# A nanobody against a clostridial biotin/lipoyl attachment protein

Target, the biotin/lipoyl attachment protein from Clostridium (possibly one domain of it): MKYMVTVNNKKYEVEVMDNSQKENLENEIKNTNEIKEPLKAPMPGTIIDIKVNIGDSVKRGDTLFILEAMKMESEIASPWDGIIKEIQVIKGASVDTNDILAVFE

Starting nanobody, numbered sequentially rather than by an antibody scheme: EVQLVESGGGLVQPGGSLRLSCTASGMISNIHFMGWYRQAPGNQRELAATITSLGRAFYADSVKGRFTISRDKNTVYLQMNSLKPEDTAVYYCHLQLSYRGRPAEDYWGQGTQVTVSS

The two are predicted to dock like this:
């Protein structure tokens, strides 16, 4: 059973099994498994449907948007569980690869 | 508590320009969308232009290239150039606020008349 220490405040611990409140200087181990990067368009296309609203709780795999590209519709699914904080497109929007579609809380 | 104050409407000849502004006041937390919808007599209110929290603008097809939306803090502006009679409508400021863990809320201005007529 081991612990981690922080240098300060900005971060968390560690490999501690349970937690003691000791903080660790390890970076990444600050347990970044809940980092929620914005959901981005995987390719250029048109957003033809938006399946969520701000404030919705979603689970990994839930369809959030329908993207039309190359005359085909593709579902864009949530990459994690979370709550939708912002939606950065409207129906009919043209998007390019990496345009932000949604931001999570 | 949230109030939207619009200005800038009026009468203008075809080909003319107007600039609308709308300022939000009160408890403004996190602006998700801020922009303008318009409603001509006998029609439903439709989007003219809106801008997201990250500054991305969207326009109705009928106004692309002629209207430009911008936002500075709690104020949104709509520059309307090359105005046509079909742009005649009441223009409503729209504000959508996002909240942690609950649905967004929408707020609307009182509307300002834009009339494009020779």
């Amino acid at each position: 059973m081991k612990y981690m220490v922080t240098v300060n405040n900005k971060k968390y611990e560690v490999e501690v099994m349970d937690n003691s409140q000791k903080e660790n200087l390890e970076n990444e181990i600050k347990n970044t498994n809940e980092i929620k990067e914005p959901l981005k368009a995987p390719m250029p296309g048109t957003i033809i449907d938006i399946k969520v609203n701000i404030g919705d709780s979603v689970k990994r795999g839930d369809t959030l948007f329908i993207l039309e590209a190359m005359k085909m519709e593709s579902e864009i699914a949530s990459p994690w569980d979370g709550i939708i904080k912002e939606i950065q497109v409207i129906k009919g929007a043209s998007v390019d690869t990496n345009d932000i579609l949604a931001v999570f809380e | 508590e949230v109030q939207l104050v619009e200005s800038g409407g009026g009468l203008v000849q075809p080909g003319g320009s107007l600039r609308l502004s709308c300022t939000a006041s009160g408890m403004i937390s996190n602006i998700h969308f801020m922009g303008w919808y318009r409603q001509a007599p006998g029609n439903q209110r439709e989007l003219a232009a809106t801008i997201t929290s990250l500054g991305r603008a969207f326009y109705a097809d009928s106004v692309k290239g002629r209207f430009t939306i911008s936002r500075d803090k709690n104020t949104v502006y709509l520059q309307m150039n090359s105005l046509k009679p079909e742009d005649t409508a009441v223009y409503y400021c729209h504000l959508q606020l996002s909240y942690r863990g609950r649905p967004a809320e929408d707020y609307w201005g009182q509307g300002t008349q834009v009339t494009v007529s020779s």

Every structure and binding outcome here is computed, and none has been measured.

## 1. p.His32Ala, p.Phe33Asn, p.Tyr99Arg

Two substitutions in the binder's CDR1 and one in CDR3 give weaker predicted binding than the start. Three ring-bearing side chains are lost at once, but neither nanobody can be placed reliably on the target, so contacts offer no explanation. The start remains the running best.

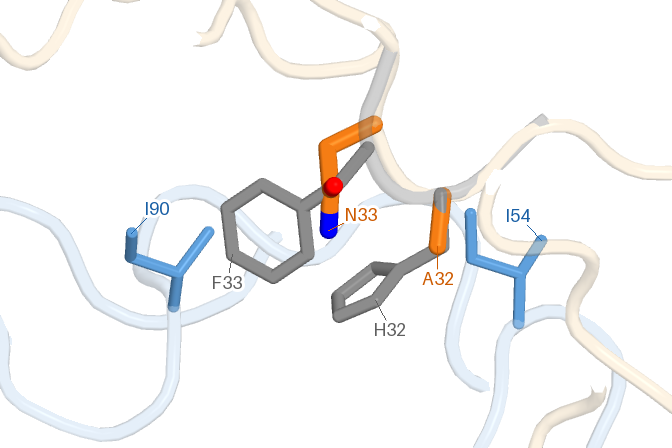
Binder p.His32Ala and p.Phe33Asn near target Ile54 and Ile90, with the old binder overlaid on the new pose, old side chains gray, new ones orange and target residues blue. In every panel, a dashed line is a polar contact in that particular model; a bond that most other predictions lack is treated as absent in the text.

## 2. p.Ser53Trp

With p.Ser53Trp in CDR2, predicted binding weakens. A small hydroxyl side chain gives way to a bulky indole, but the binding geometry remains too uncertain to show why this hurts.

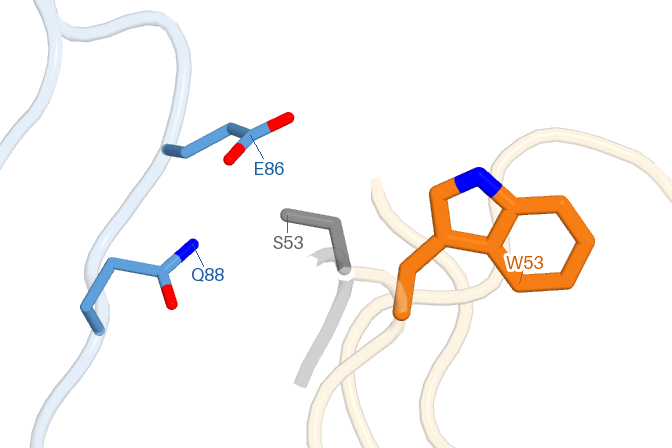
Binder p.Ser53Trp with target Glu86 and Gln88.

## 3. p.Thr52Gln, p.Ser53His, p.Phe58Tyr

These three CDR2 substitutions together weaken predicted binding. Each enlarges a side chain, yet no dependable pose emerges, and the loss cannot be assigned to any one of them.

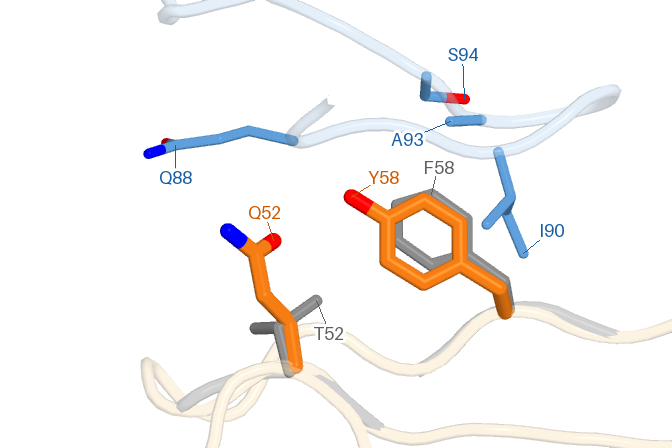
Binder p.Phe58Tyr and p.Thr52Gln near target Gln88, Ile90, Ala93 and Ser94, with the old binder overlaid on the new pose.

## 4. p.Phe33Gly, p.Phe58Asn, p.Ala104Asp

One substitution in each CDR again leaves predicted binding weaker than the start. Removing two phenylalanines may take away useful nonpolar surface, although there are no trustworthy contacts to test that idea.

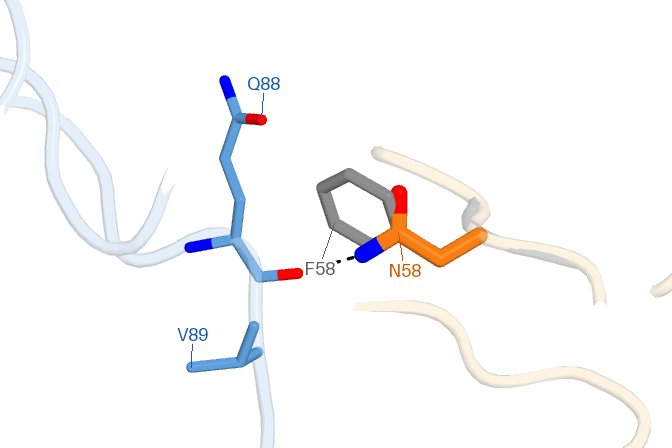
Binder p.Phe58Asn near target Gln88 and Val89, with the old binder overlaid on the new pose.

## 5. p.Ser98Thr

Predicted binding is essentially unchanged by p.Ser98Thr in CDR3. The threonine, one methyl group larger than serine, rests against target Ile54, where the start had no definable contact. That nonpolar touch brings no clear gain, and the start stays the running best.

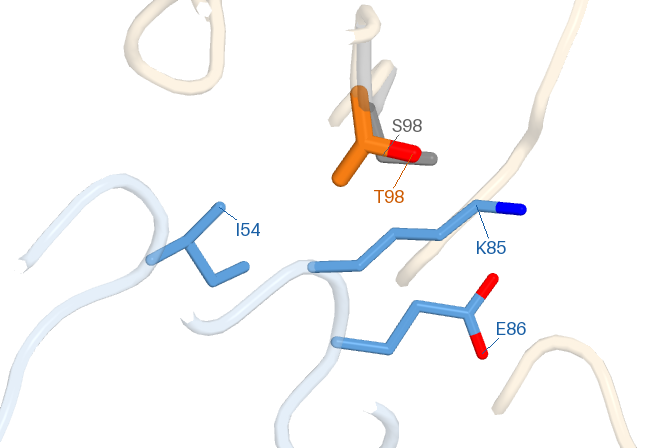
Binder p.Ser98Thr near target Ile54, Lys85 and Glu86, with the old binder overlaid on the new pose.

## 6. p.Tyr99Val

The CDR3 substitution p.Tyr99Val makes little difference to predicted binding. The pose is unresolved with either the aromatic ring or the small branched side chain, and the start is retained.

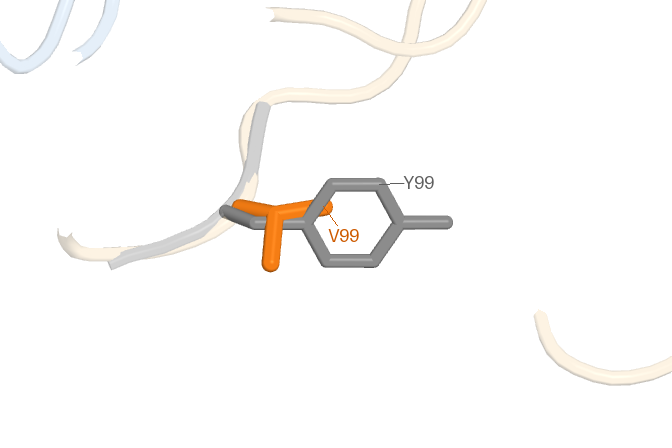
Binder p.Tyr99Val, with the old binder overlaid on the new pose and no target residue close enough to draw.

## 7. p.Leu54Arg, p.Ser98Thr, p.Tyr99Val

Combining p.Leu54Arg in CDR2 with the two preceding CDR3 substitutions makes predicted binding stronger. The nanobody now takes a defined position. Its Arg54 forms a salt bridge with target Glu86 and lies against target Gln88 and Ile100, supplying a charge that leucine lacks along with a long stem for packing. Binder Thr98 meets target Ile54, while binder Val99 makes no persistent contact.

Since each CDR3 substitution was neutral alone, the arginine is a plausible contributor, but it is not tested by itself and may need the others. All three pass into the new running best.

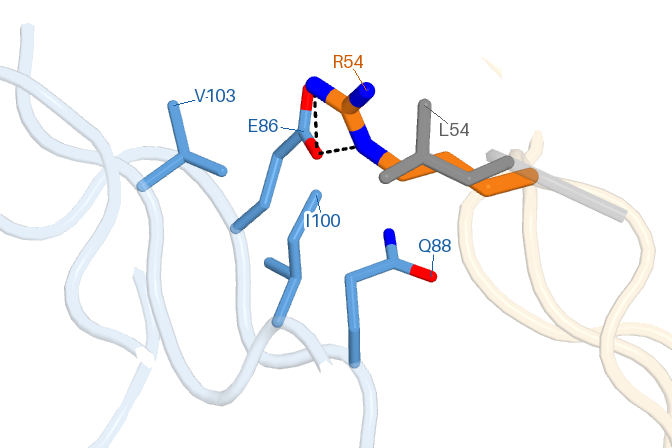
Binder p.Leu54Arg with target Glu86, Gln88, Ile100 and Val103.

## 8. p.His32Phe, p.Phe33Pro, p.Arg100Ser

Predicted binding falls sharply with these two CDR1 substitutions and one in CDR3. In the running best, binder His32 touches target Ile54, Glu86 and Ile87 and hydrogen-bonds to the backbone of the last. Binder Phe33 leans on target Ile90, and binder Arg100 pairs with target Glu105.

The design gives up a hydrogen-bonding ring, an aromatic contact and a positive charge together, and its pose becomes uncertain. Any of these losses could matter, as could proline's constraint on the loop. Design 7 stands.

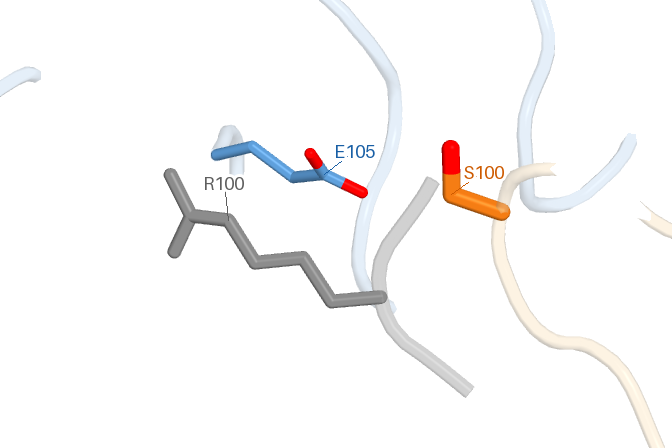
Binder p.Arg100Ser near target Glu105, with the variant overlaid on the earlier design's pose.

## 9. p.Arg54Tyr, p.Arg100Asn, p.Arg102Thr

Replacing one arginine in CDR2 and two in CDR3 yields much weaker predicted binding. Binder Arg54 and Arg100 had formed salt bridges with target Glu86 and Glu105, respectively, whereas binder Arg102 only grazed target Gly55. The neutral replacements cannot make such ion pairs, which may be why the design has no reliable placement, though their individual effects cannot be separated.

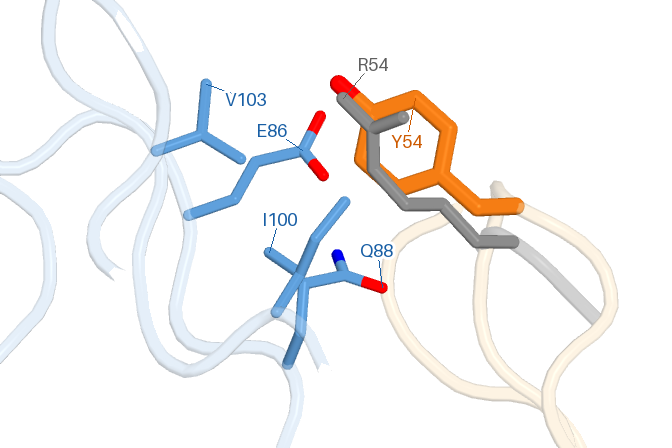
Binder p.Arg54Tyr with target Glu86, Gln88, Ile100 and Val103.

## 10. p.Phe58Tyr

On its own, p.Phe58Tyr in CDR2 leaves predicted binding about level with the running best. Both rings lie across target Gln88, Val89, Ile90 and Ala93, and tyrosine adds a hydrogen bond to the backbone of target Gln88. A new hydrogen bond need not be a net gain, since its partners must give up water to form it. Phenylalanine is kept.

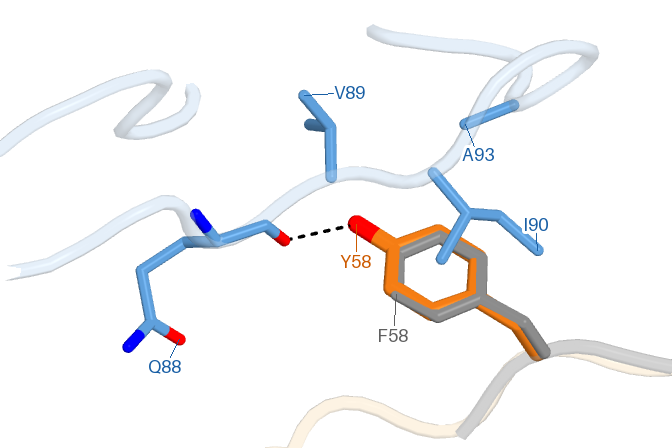
Binder p.Phe58Tyr with target Gln88, Val89, Ile90 and Ala93.

## 11. p.His32Tyr

The single CDR1 substitution p.His32Tyr greatly weakens predicted binding. Histidine sat against target Ile54, Glu86 and Ile87, with a hydrogen bond to the backbone of target Ile87; with tyrosine, the pose is no longer dependable. The larger ring may not fit, or may put its polar group in the wrong place. This is consistent with design 8, which carried phenylalanine here.

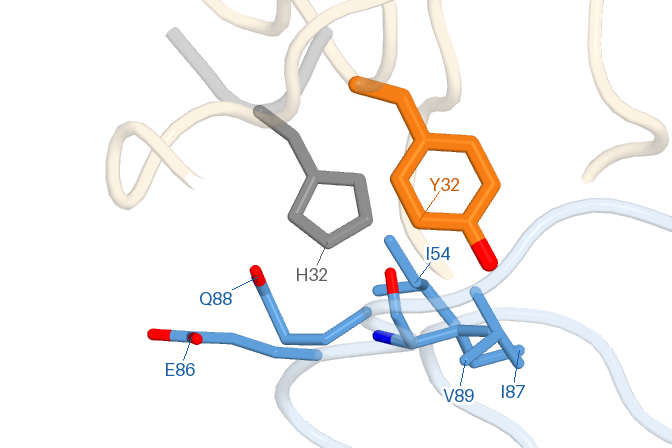
Binder p.His32Tyr with target Ile54, Glu86, Ile87, Gln88 and Val89.

## 12. p.Arg54Phe

Predicted binding is weaker with p.Arg54Phe in CDR2. The ring preserves contact with target Gln88 and Ile100 and also reaches target Val103, but the salt bridge to target Glu86 disappears. Extra nonpolar contact apparently does not make up for what arginine provides.

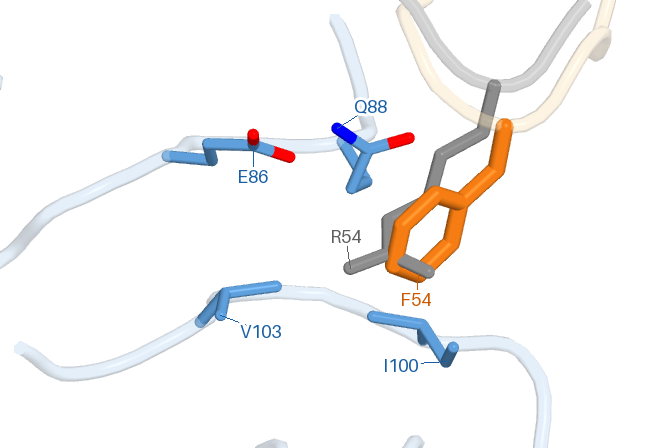
Binder p.Arg54Phe with target Glu86, Gln88, Ile100 and Val103.

## 13. p.Ile31Phe

Introducing p.Ile31Phe into CDR1 weakens predicted binding. Neither side chain touches the target consistently, and elsewhere binder Arg56 even gains a contact with target Asp99. The contacts do not account for the decline; an effect on loop shape is one possibility.

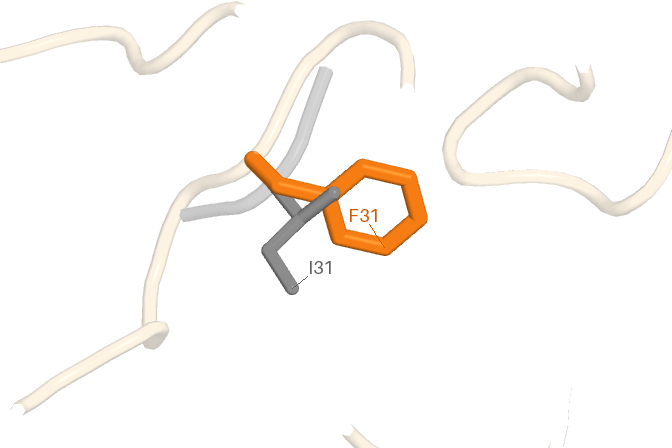
Binder p.Ile31Phe, with the old binder overlaid on the new pose and no target residue close enough to draw.

## 14. p.Arg54Lys

The charge-conserving p.Arg54Lys in CDR2 gives weaker predicted binding. Lysine keeps the salt bridge with target Glu86 and the packing against target Gln88 and Ile100, and binder Ser53 gains a hydrogen bond to target Glu86. Positive charge alone therefore seems insufficient. Arginine's flat guanidinium group may offer better hydrogen-bond geometry or packing, although the contacts do not settle this.

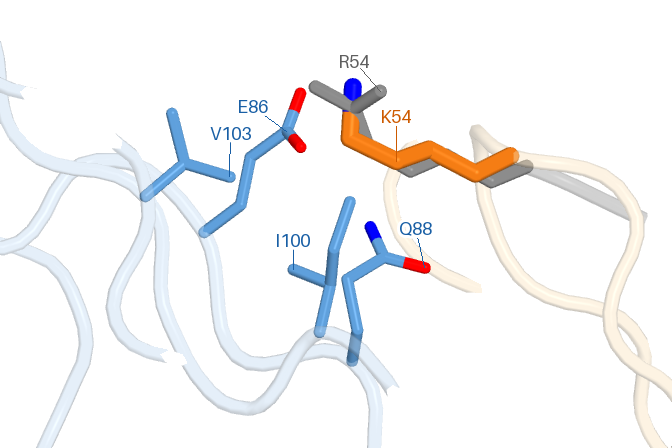
Binder p.Arg54Lys with target Glu86, Gln88, Ile100 and Val103.

## 15. p.Ser53Glu

With p.Ser53Glu in CDR2, predicted binding is far weaker. Serine hydrogen-bonded to target Gln88, whereas the glutamate design cannot be positioned with confidence. Repulsion from target Glu86 may contribute. Because tryptophan also fared poorly here, as did the design containing histidine, limited room may be the common factor. Design 7 remains the running best.

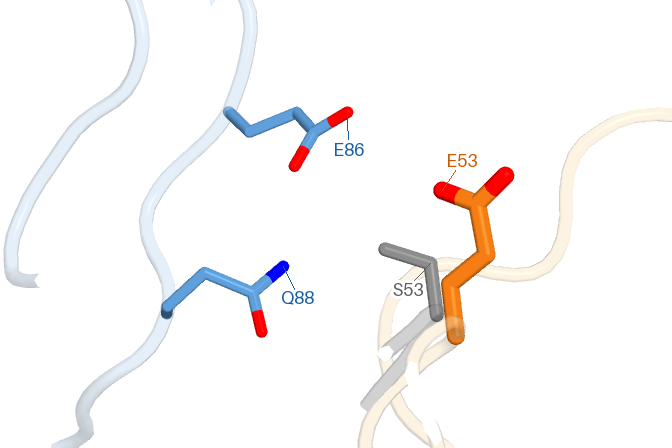
Binder p.Ser53Glu with target Glu86 and Gln88.

## 16. p.Gln96Tyr

Predicted binding becomes much stronger with p.Gln96Tyr in CDR3. Glutamine only brushed target Ile54, while tyrosine packs against it, plausibly because a broad ring suits this nonpolar side chain.

The interface also shifts. Binder Thr50 gains contact with target Ile90, and binder His32 loses its contacts with target Glu86 and Ile87, including the backbone hydrogen bond. The gain may thus reflect a reseating of the nanobody as well as local packing, and that hydrogen bond appears dispensable in this arrangement. This design becomes the running best.

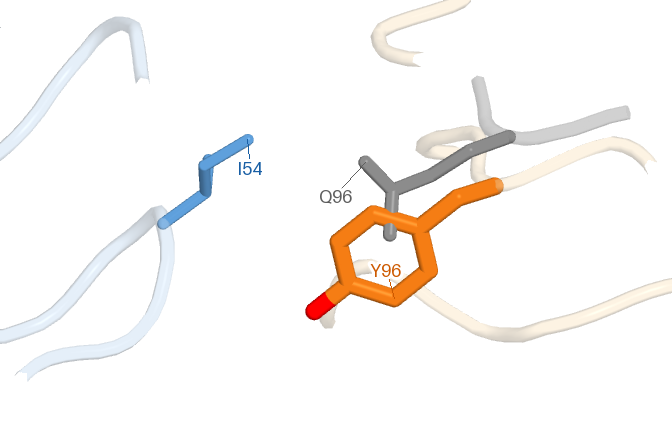
Binder p.Gln96Tyr with target Ile54.

## The resulting nanobody

Design 16 is the best overall, carrying p.Leu54Arg, p.Gln96Tyr, p.Ser98Thr and p.Tyr99Val. Its predicted binding is far stronger than that of the start, and its interface is modelled with moderate confidence.

Final sequence: EVQLVESGGGLVQPGGSLRLSCTASGMISNIHFMGWYRQAPGNQRELAATITSRGRAFYADSVKGRFTISRDKNTVYLQMNSLKPEDTAVYYCHLYLTVRGRPAEDYWGQGTQVTVSS

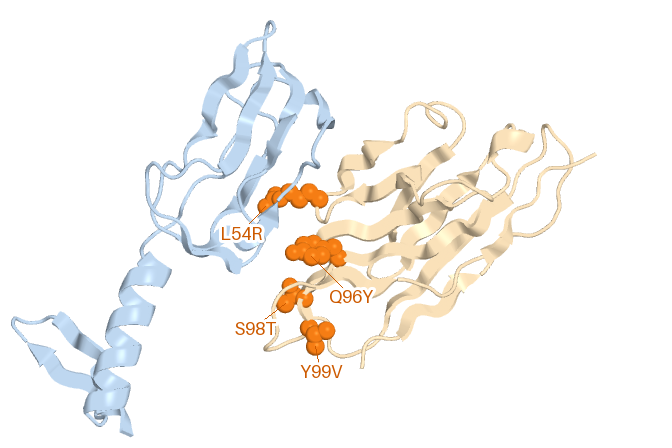
The whole final complex, with the target pale blue, the binder pale orange and the side chains that differ from the start as orange spheres.

## What this target asks of a binder

The predictions favor a polar CDR2 set against the target's Glu86 strand and the loop that follows it. Binder Arg54 pairs with target Glu86, contacts target Gln88 and Ile100, and makes a backbone hydrogen bond to target Gln88. The small hydroxyl residues Thr52 and Ser53 of the binder also hydrogen-bond to target Gln88. Binder Arg56, never varied, forms a salt bridge with target Asp99 and a hydrogen bond to the backbone of target Ser94.

Beside this network, the models favor aromatic rings on nonpolar patches. Binder Tyr96 and His32 cover target Ile54. Binder Phe33 and Phe58 meet target Val89 and Ile90, with the latter ring also reaching target Ala93 and binder Thr50 adding contact with target Ile90. Tyrosine serves about as well at binder position 58, at least in the background of design 7.

On the binder, the predictions argue against bulky or acidic residues at position 53, tyrosine at 32, phenylalanine at 31, and lysine or an aromatic ring in place of Arg54. Added bulk is not favored in general, and a new contact does not by itself mean stronger predicted binding.